# Reading an antibody interface on a HEAT repeat protein, mutation by mutation

What stands out on this target surface is a glutamate near the end of a helix, with greasy residues close by. A binder here has to satisfy an acid and cover a hydrophobic patch at once. The target is a HEAT repeat domain-containing protein from Chloroflexota, possibly one domain of it, and the binder is an antibody Fv. All structures and outcomes here were computed, not measured in a lab.

Target: MMTDNVNKLEYLLKQLNHVITSMRYSAARALGEYGDPAAIEPLLQTLKNDPVPAVRDAARIALLELGVDPTFAD

Starting design: VH: QVQLQQSGAEVKKPGESLKISCKGSGYSFTSYGIGWVRQMPGKGLEWMGIIYPEYSHTRYSPSFQGQVTISADKSISTAYMQWSSLKASDTAMYYCARLRLTTPEEDYSNPKRYFDIWGQGTMVTVSS VL: DIQMTQSPSTLSASVGDRVTITCRASQSIGNYLAWYQQKPGKAPKLLIYQASTLQSGVPSRFSGSESGTEFTLTISSLQPDDFATYYCQQYHIYPFTFGQGTKLEIK

Computed backbone of the complex, before any changes:
């Protein structure tokens, strides 16, 4: 029953796995700006596993905006 | 005893600048966010924006974007709100409040982004 | 932005009464709802977070519940100290909007 909000969240979560670094970076930033806590677990995976430091940093800031203390991330 | 101590009341004229402060004590300042809330005389609470002092990262309500600057100096556990040019409509009580964060010992699937401790407020009066 | 609509705007009640204040969200916010109490001339004080969890030090006569997008704050037996204005706040999606407030007055 979800409309534009569900589509936006699903789109951004999909873009966290994009092959292009700038798309993953922008997705992480947009998920934090959007603010839906459903993004927390996917962003934790990005923070832990993304090969690019800038994308990991974007995930850290996004997690902070979602209410997760980034000082405890690996 | 966790406290947020705000700077004293201000009486200003339109066009003047102002910077008010919010000092946290009794807790690890960089482990929490700080939010700002406006209350116009006789009115309700308005969420203005937040800062995460560890990273100097801010987020503004669209209604206040470009109208104020939120900042922090983590070396002295202090957050600030600043106007470059006050308007009479800026007359209000301004609260800072500590923004709760979810720690590793807690359930990340249920994040805590509410205000658990509030400052006493700073009254700002702007007379035209 | 998510609109939070409180009702009633003003509520008159007697000491000992059971009172209920309602807050409705304009869209789903999960349980990301807090309640605050504000007395005249004082800063707000957190009462409830996650819709129904009491903050430490808050009397057990306060409780919160949710059903869909409607949230309630209940005071089971009103005390003199409870006369105040009450605000709900959603903290699901930025900006974290407040309801307009409910003023609880003694009858």
């Amino acid at each position: 029953m979800m409309t534009d909000n569900v589509n936006k969240l699903e789109y951004l979560l999909k873009q966290l796995n994009h092959v292009i670094t700038s798309m993953r970076y922008s997705a992480a930033r947009a998920l934090g700006e959007y603010g839906d806590p459903a993004a927390i677990e996917p962003l934790l995976q990005t923070l832990k596993n993304d090969p690019v430091p800038a994308v990991r940093d974007a995930a850290r800031i996004a997690l902070l905006e979602l209410g997760v203390d980034p000082t405890f991330a690996d | 005893q966790v406290q947020l101590q705000q700077s004293g009341a201000e009486v200003k004229k339109p066009g003047e600048s102002l910077k008010i402060s919010c000092k946290g004590s009794g807790y690890s300042f960089t482990s929490y966010g700080i939010g700002w809330v406006r209350q116009m005389p006789g009115k309700g609470l308005e969420w203005m924006g937040i800062i995460y002092p560890e990273y100097s990262h801010t987020r503004y309500s669209p209604s206040f974007q470009g109208q104020v600057t939120i900042s922090a100096d983590k070396s002295i556990s202090t957050a600030y709100m600043q106007w470059s040019s006050l308007k009479a409509s800026d007359t209000a009580m301004y609260y800072c409040a500590r923004l709760r964060l979810t720690t590793p010992e807690e359930d990340y699937s249920n994040p805590k982004r509410y205000f658990d401790i509030w400052g006493q407020g700073t009254m700002v009066t702007v007379s035209s | 932005d998510i609109q939070m609509t409180q009702s009633p705007s003003t509520l008159s009640a007697s000491v000992g009464d059971r009172v209920t204040i309602t807050c409705r969200a304009s869209q789903s916010i999960g349980n990301y709802l807090a309640w605050y109490q504000q007395k005249p001339g004082k800063a707000p004080k957190l009462l409830i977070y996650q819709a129904s969890t009491l903050q430490s030090g808050v009397p057990s006569r306060f409780s919160g519940s949710e059903s869909g997008t409607e949230f309630t704050l209940t005071i089971s037996s009103l005390q003199p100290d409870d006369f105040a204005t009450y605000y709900c706040q959603q903290y699901h999606i930025y900006p974290f909007t407040f309801g307009q407030g409910t003023k609880l007055e003694i009858k």

Numbering runs sequentially along each chain, not by an antibody scheme. The glutamate is the target's Glu65. In the starting model, VH His57 and Arg59 contacted its side chain, while VH Arg113 and VL Tyr94 hydrogen-bonded to its backbone. Around it, VH Tyr52 packed on Leu64, and VH Pro111 covered Pro37 and Ile40. Each candidate below was built on the current lead and compared with it.

## 1. VH R113E + VL Y32W

This candidate paired R113E in CDR-H3 with Y32W in CDR-L1, and came out far behind in the prediction. In the lead, Arg113 hydrogen-bonded to the backbone of Gly35 and Glu65 and packed on Leu66 and Gly67; VL Tyr32 packed on Pro37. The variant gave no reliable model, so its new contacts are unknown. Reversing the charge beside Glu65 probably hurt, but Y32W was not tested separately. The starting design remained the lead.

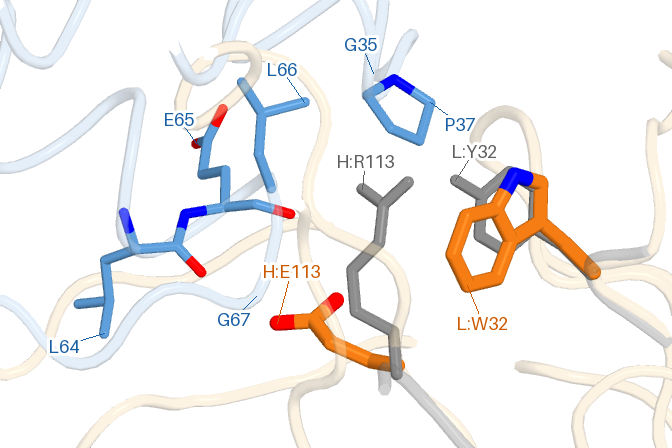
VH R113E and VL Y32W laid onto the earlier pose, with the old side chains gray, the new ones orange and target residues including Gly35, Pro37 and Glu65 blue. Each close-up shows one of several predicted models, with close polar atoms joined by dashes; the text counts only contacts that most of the models share.

## 2. VH S31N + VH R113P

Here S31N in CDR-H1 accompanied R113P in CDR-H3. A large predicted loss followed, and the lead stood. Ser31 had only grazed Asp69, whereas Arg113 held the Gly35 and Glu65 backbones. No dependable pose emerged for the pair. Proline is short and uncharged, so it likely could not replace arginine's reach, though the pairing leaves the blame unproven.

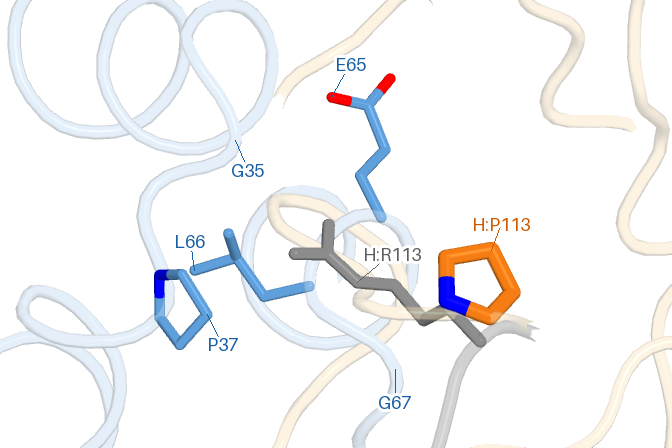
VH R113P laid onto the earlier pose, near target residues Gly35, Glu65, Leu66 and Gly67.

## 3. VL Y94H

The only mutation was Y94H in CDR-L3, and it was predicted to stabilize the complex, so it became the current lead. Tyr94 had hydrogen-bonded to the backbone of Glu65 and packed on that residue. His94 instead hydrogen-bonded to the backbone of Glu33, while its own backbone paired with that of Tyr34. Nearby, VL His92 gained a hydrogen bond to Asp36 and VL Ile93 packed on it; VH Arg59 lost its bond to the Glu33 backbone. The smaller, still polar ring probably suits this loop better.

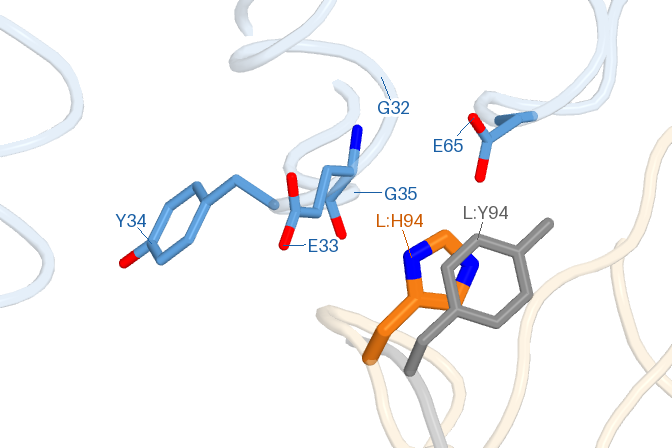
VL Y94H beside target residues Glu33, Tyr34, Gly35 and Glu65.

## 4. VH Y52I + VH R59K

Two CDR-H2 residues changed together, Y52I and R59K, and the candidate fell far behind in the prediction. Tyr52 had packed on Leu64 and Glu65; Ile52 made only slight contact with Leu64. Arg59 had packed on Glu33 and formed a salt bridge with Glu65; Lys59 scarcely reached either. VH Tyr55 picked up hydrogen bonds to Asp69 and Thr71, evidently not enough to compensate. Losing the aromatic ring may matter, but the two mutations cannot be separated. The Y94H design stayed in front.

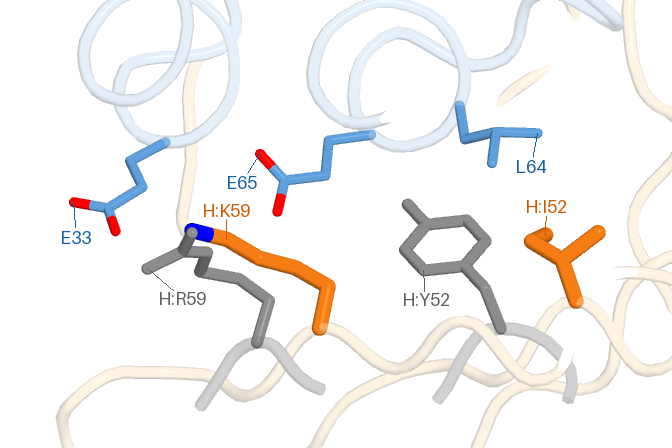
VH Y52I and R59K beside target residues Glu33, Leu64 and Glu65.

## 5. VH T30V + VH P111Y

T30V in CDR-H1 was joined by P111Y in CDR-H3, and the pair was predicted to destabilize the complex strongly. The lead did not change. Residue 30 touched Pro70 only lightly before and after, and Tyr111 still packed on Pro37 and Ile40, as Pro111 had. The losses lay in VL: His92 and Ile93 left Asp36, and His94 dropped its bond to the Glu33 backbone. Tyrosine's bulk may have disturbed that side, but the contacts do not fully explain so large a drop.

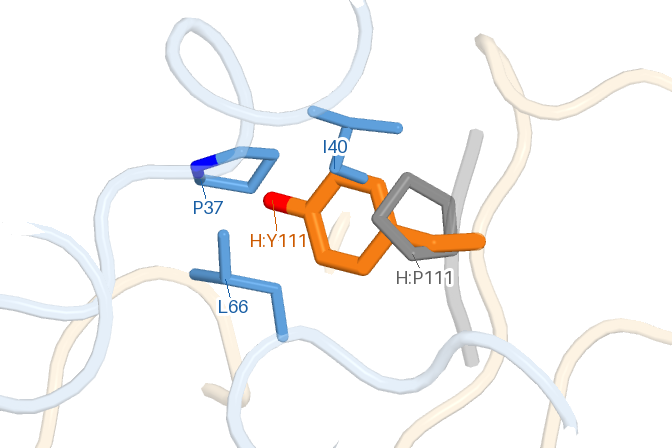
VH P111Y beside target residues Pro37, Ile40 and Leu66.

## 6. VH P104R + VH R113Y

Both mutations, P104R and R113Y, fell in CDR-H3, and the predicted loss was large. Pro104 had packed on Phe72, and Arg113 had served the Gly35 and Glu65 backbones. With no trustworthy model of the variant, its contacts can't be read. Placing a charge against Phe72 and removing one beside Glu65 both look unfavorable, and either could be responsible. The lead was kept.

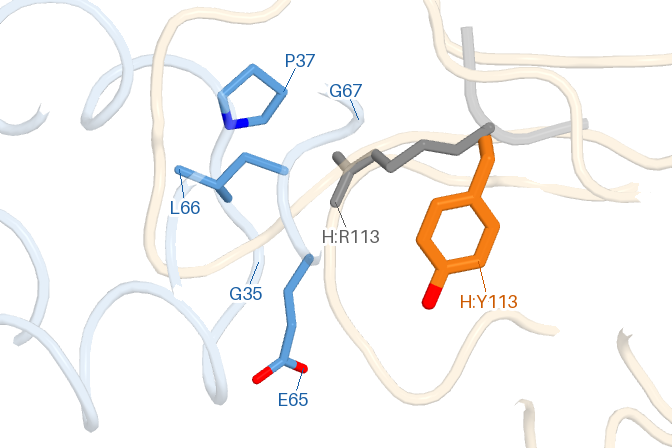
VH R113Y laid onto the earlier pose, near target residues Gly35, Pro37, Glu65 and Leu66.

## 7. VH Y52R

Y52R in CDR-H2 was tested alone and came out far behind in the prediction, leaving the lead in place. Tyr52 had packed on Leu64 and Glu65. The arginine variant produced no pose worth interpreting. A likely reason is that a charged, non-aromatic side chain is a poor substitute for tyrosine against Leu64.

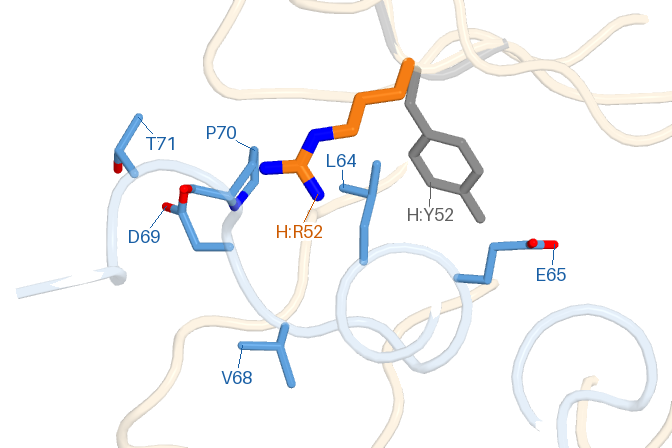
VH Y52R laid onto the earlier pose, near target residues Leu64, Glu65 and Asp69.

## 8. VH H57R + VH L101F

This candidate combined H57R in CDR-H2 with L101F in CDR-H3; the prediction put it far behind, so the lead held. His57 had packed on Ile61 and Glu65 and hydrogen-bonded to Glu65. Arg57 kept Ile61 but lost Glu65 and lay close to the target's Arg29, where like charges should repel. Phe101 packed on Leu64 and Gly67, without Leu101's contact with Asp69. VH Arg113 also lost its bond to the Glu65 backbone. How much each mutation cost is unresolved.

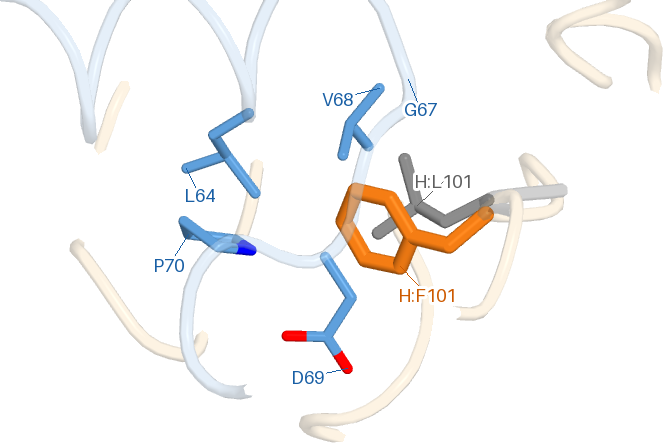
VH L101F beside target residues Leu64, Gly67, Val68 and Asp69.

## 9. VH P111K

With P111K in CDR-H3 as its sole mutation, the candidate showed a large predicted loss and was not carried forward. Pro111 had packed on Pro37 and Ile40. Lys111 left both, packing on Leu66 and hydrogen-bonding to the backbone of Gly35, a bond that VH Arg113 lost. A new salt bridge between VH Arg59 and Glu33 did not rescue it. The charge probably fits poorly in this hydrophobic spot.

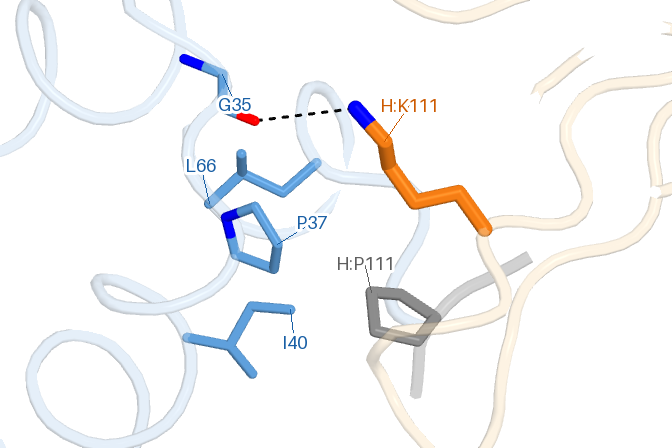
VH P111K beside target residues Gly35, Pro37, Ile40 and Leu66.

## 10. VH Y108L + VH P111E

Y108L and P111E, both in CDR-H3, were predicted to destabilize the complex by a wide margin. The lead therefore stayed put. Tyr108 had packed on Val68 and Phe72, and Pro111 on Pro37 and Ile40. The variant's pose was too uncertain to compare. An acid facing Pro37 and Ile40 is a plausible problem, yet the loss of the Tyr108 ring could also contribute.

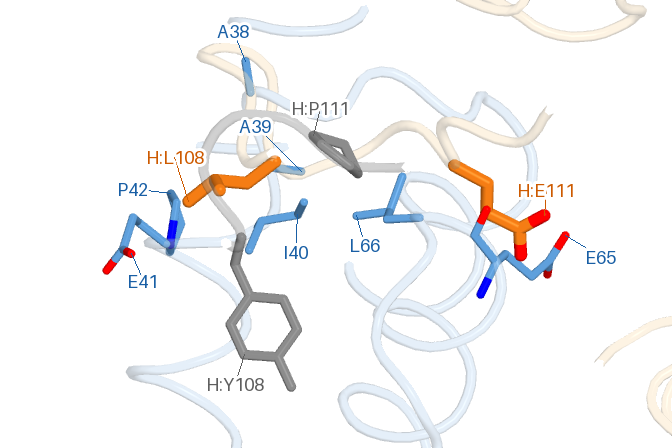
VH Y108L and P111E laid onto the earlier pose, near target residues Ile40, Glu41, Glu65 and Leu66.

## 11. VH S31M + VH R113Y

S31M in CDR-H1 came with R113Y in CDR-H3, and this candidate also landed far behind in the prediction. Ser31 had made only marginal contact with Asp69; Arg113 was the better-connected residue, with its bonds to the Gly35 and Glu65 backbones. The model gave no firm placement. Tyrosine lacks arginine's charge, which may be the larger fault, though S31M was not isolated. The lead was unchanged.

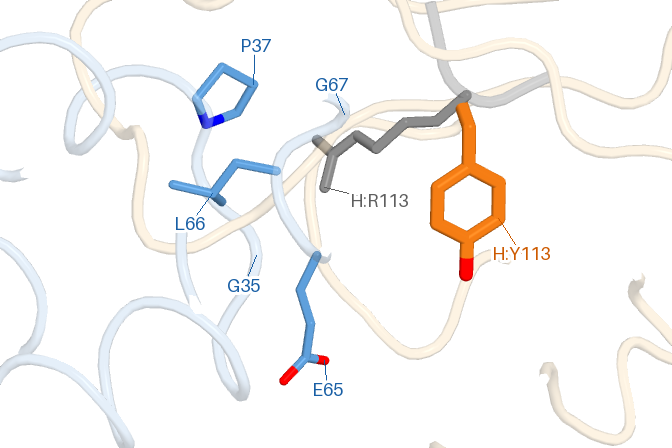
VH R113Y laid onto the earlier pose, near target residues Gly35, Glu65, Leu66 and Gly67.

## 12. VH Y55L + VH P111W

Y55L in CDR-H2 and P111W in CDR-H3 went in together, with a large predicted loss. Tyr55 had packed on Arg60, Ile61 and Pro70, while Leu55 reached only Leu64. Trp111 kept Pro37 and Ile40, added Leu66 and hydrogen-bonded to its backbone. More contact at 111 thus did not save the candidate. Replacing Tyr55's broad ring may have cost more, but that is a guess from a pair. The lead remained the Y94H design.

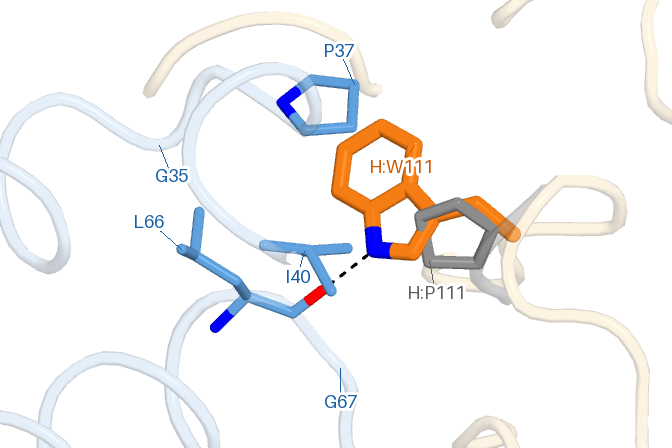
VH P111W beside target residues Pro37, Ile40, Leu66 and Gly67.

## 13. VH Y108H + VL I93L

Y108H in CDR-H3 was combined with I93L in CDR-L3. The candidate came out ahead in the prediction and became the current lead. Tyr108 had packed on Val68 and Phe72; His108 packed on Ile40 and hydrogen-bonded to Glu41. Leu93 kept Ile93's contacts with Tyr34 and Asp36. VH Tyr55 also shifted, leaving Ile61 for Leu64 and hydrogen-bonding to Asp69. A polar ring near Glu41 may help, but the gain belongs to the pair.

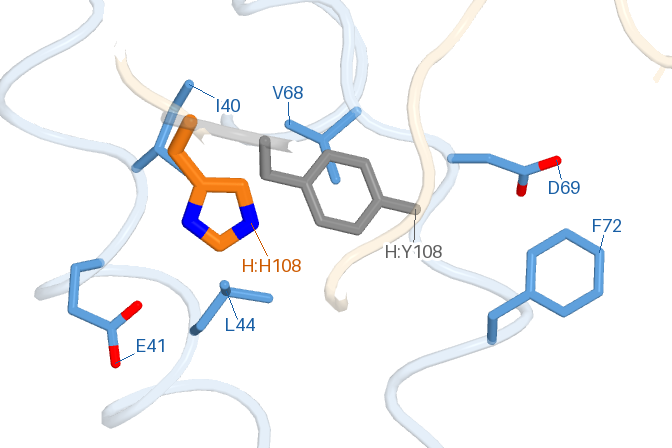
VH Y108H beside target residues Ile40, Glu41, Val68 and Phe72.

## 14. VH R59L + VH P111I

R59L in CDR-H2 joined P111I in CDR-H3, giving a predicted gain and a new current lead. Arg59 had formed salt bridges with Glu33 and Glu65; Leu59 merely packed on Glu65. Ile111 packed on Pro37, Ile40 and Gly67, where Pro111 had touched only Pro37. VH Tyr52 regained a hydrogen bond to the Leu64 backbone. The extra hydrophobic contact at 111 probably outweighed the lost salt bridges, although neither mutation was tried alone.

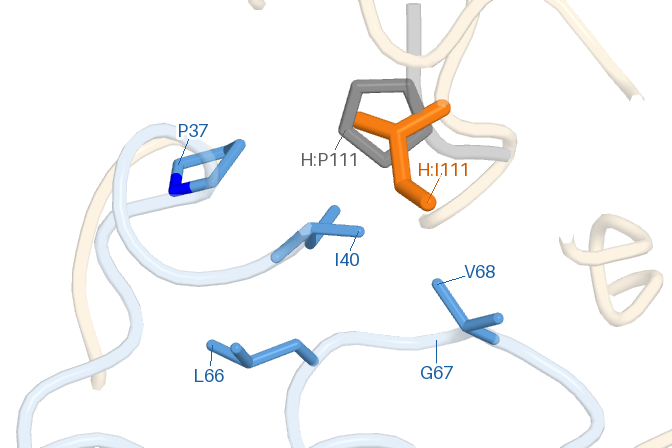
VH P111I beside target residues Pro37, Ile40, Leu66 and Gly67.

## 15. VH Y52R

Y52R was placed by itself in the new background, and it came out far behind in the prediction. Arg52 kept the hydrogen bond to the Leu64 backbone but lost Tyr52's packing on Leu64. Elsewhere, VH Tyr55 left Pro70, His57 left Ile61 and Leu101 left Leu64. The hydrogen bond alone seems insufficient without an aromatic ring on the leucine. The lead stayed as it was.

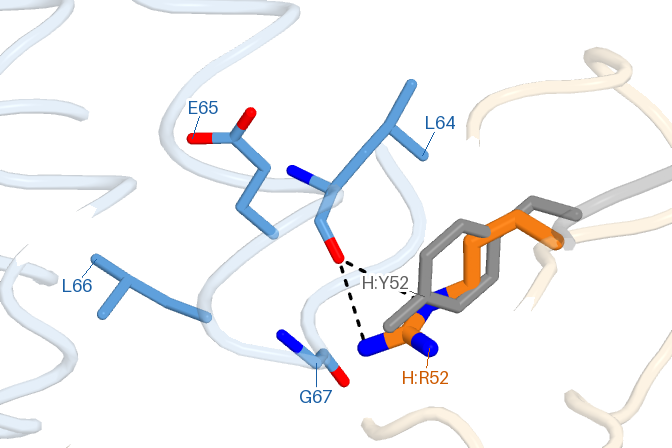
VH Y52R beside target residues Leu64, Glu65, Leu66 and Gly67.

## 16. VL S28N

S28N, a single mutation in CDR-L1, was predicted to be roughly neutral, and the lead was retained. Neither Ser28 nor Asn28 held a lasting contact with the target, which fits the flat result. The only shifts were remote: VH Pro104 began packing on Asp69 as VH Tyr55 stopped doing so.

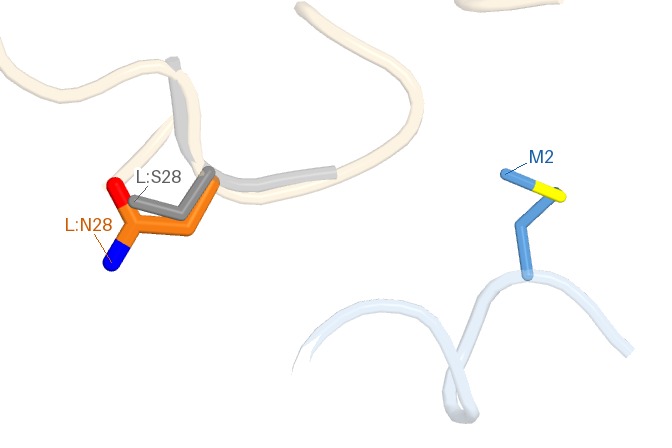
VL S28N with the target's Met2.

## 17. VH Y55V + VL L93N

Y55V in CDR-H2 and L93N in CDR-L3 produced a plain predicted loss, so the lead was kept. Tyr55 had packed on Leu64, Asp69 and Pro70 and hydrogen-bonded to Asp69 and Thr71; Val55 retained only Leu64. Asn93 gave up packing on Tyr34 for a hydrogen bond to its backbone, and still packed on Asp36. Valine is smaller and cannot hydrogen-bond through its side chain, a probable but unisolated cause.

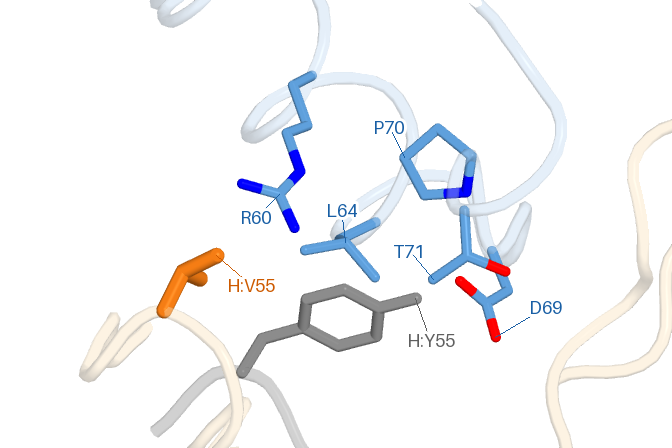
VH Y55V beside target residues Leu64, Asp69, Pro70 and Thr71.

## 18. VH Y55R + VH R113Y

Y55R in CDR-H2 accompanied R113Y in CDR-H3, and the candidate came out far behind in the prediction. The lead's Tyr55 bonded to Asp69 and Thr71, and its Arg113 to the Gly35 and Leu66 backbones. No credible pose was found for the variant. Two well-connected residues changed at once, so the damage can't be assigned to either.

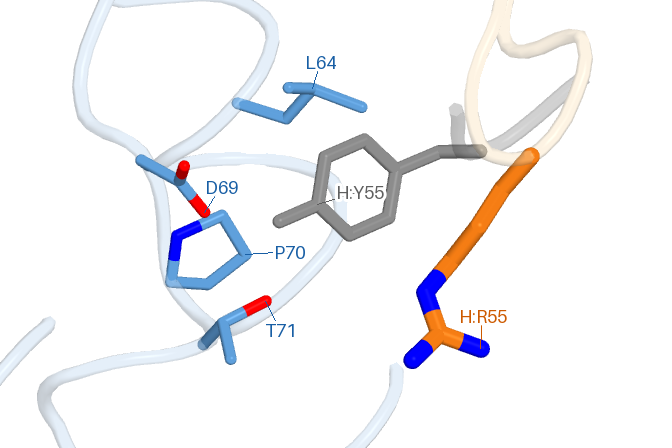
VH Y55R laid onto the earlier pose, near target residues Leu64, Asp69, Pro70 and Thr71.

## The best design

The best design was therefore the one carrying VL Y94H and I93L with VH Y108H, R59L and P111I. It is predicted to be far ahead of the starting design.

Final design: VH: QVQLQQSGAEVKKPGESLKISCKGSGYSFTSYGIGWVRQMPGKGLEWMGIIYPEYSHTLYSPSFQGQVTISADKSISTAYMQWSSLKASDTAMYYCARLRLTTPEEDHSNIKRYFDIWGQGTMVTVSS VL: DIQMTQSPSTLSASVGDRVTITCRASQSIGNYLAWYQQKPGKAPKLLIYQASTLQSGVPSRFSGSESGTEFTLTISSLQPDDFATYYCQQYHLHPFTFGQGTKLEIK

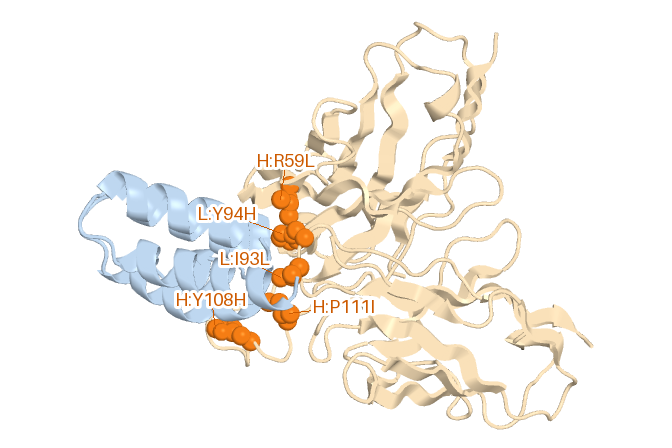
The whole final complex, with the target pale blue, the binder pale orange and the side chains that differ from the start as orange spheres.

## What this target wants from a binder

In VH CDR-H2, the predictions favor tyrosine at 52, packed on Leu64. Arginine there lost badly on its own in two backgrounds. They also favor Tyr55, which combines ring packing with hydrogen bonds to Asp69 and Thr71; leucine, valine and arginine all fell behind, though always in pairs. Keep His57 near Glu65, and be wary of a positive charge that approaches Arg29. The salt bridges from Arg59 look dispensable, since leucine sits there in the best design.

In CDR-H3, Arg113 appears central, bonding to the target's backbone. Every candidate with glutamate, proline or tyrosine there fell far behind, each alongside another mutation. Position 111 faces Pro37 and Ile40 and seems to want a modest hydrophobic side chain such as isoleucine. Lysine failed there alone, and glutamate, tyrosine and tryptophan failed in pairs. Histidine at 108 is favored only as part of a pair, and its bond to Glu41 was absent from the final model.

In VL, His94 has the clearest support, having been tested alone, and it bonds along the Gly32 to Glu65 surface. Leu93 suits Tyr34 and Asp36, while position 28 seems to matter little.

Overall, the predictions favor aromatic and compact hydrophobic side chains over the greasy patch, with polar groups kept for the backbone and the acids. Avoid placing charge against Leu64, Pro37 or Ile40, and don't assume that more contacts mean a better design.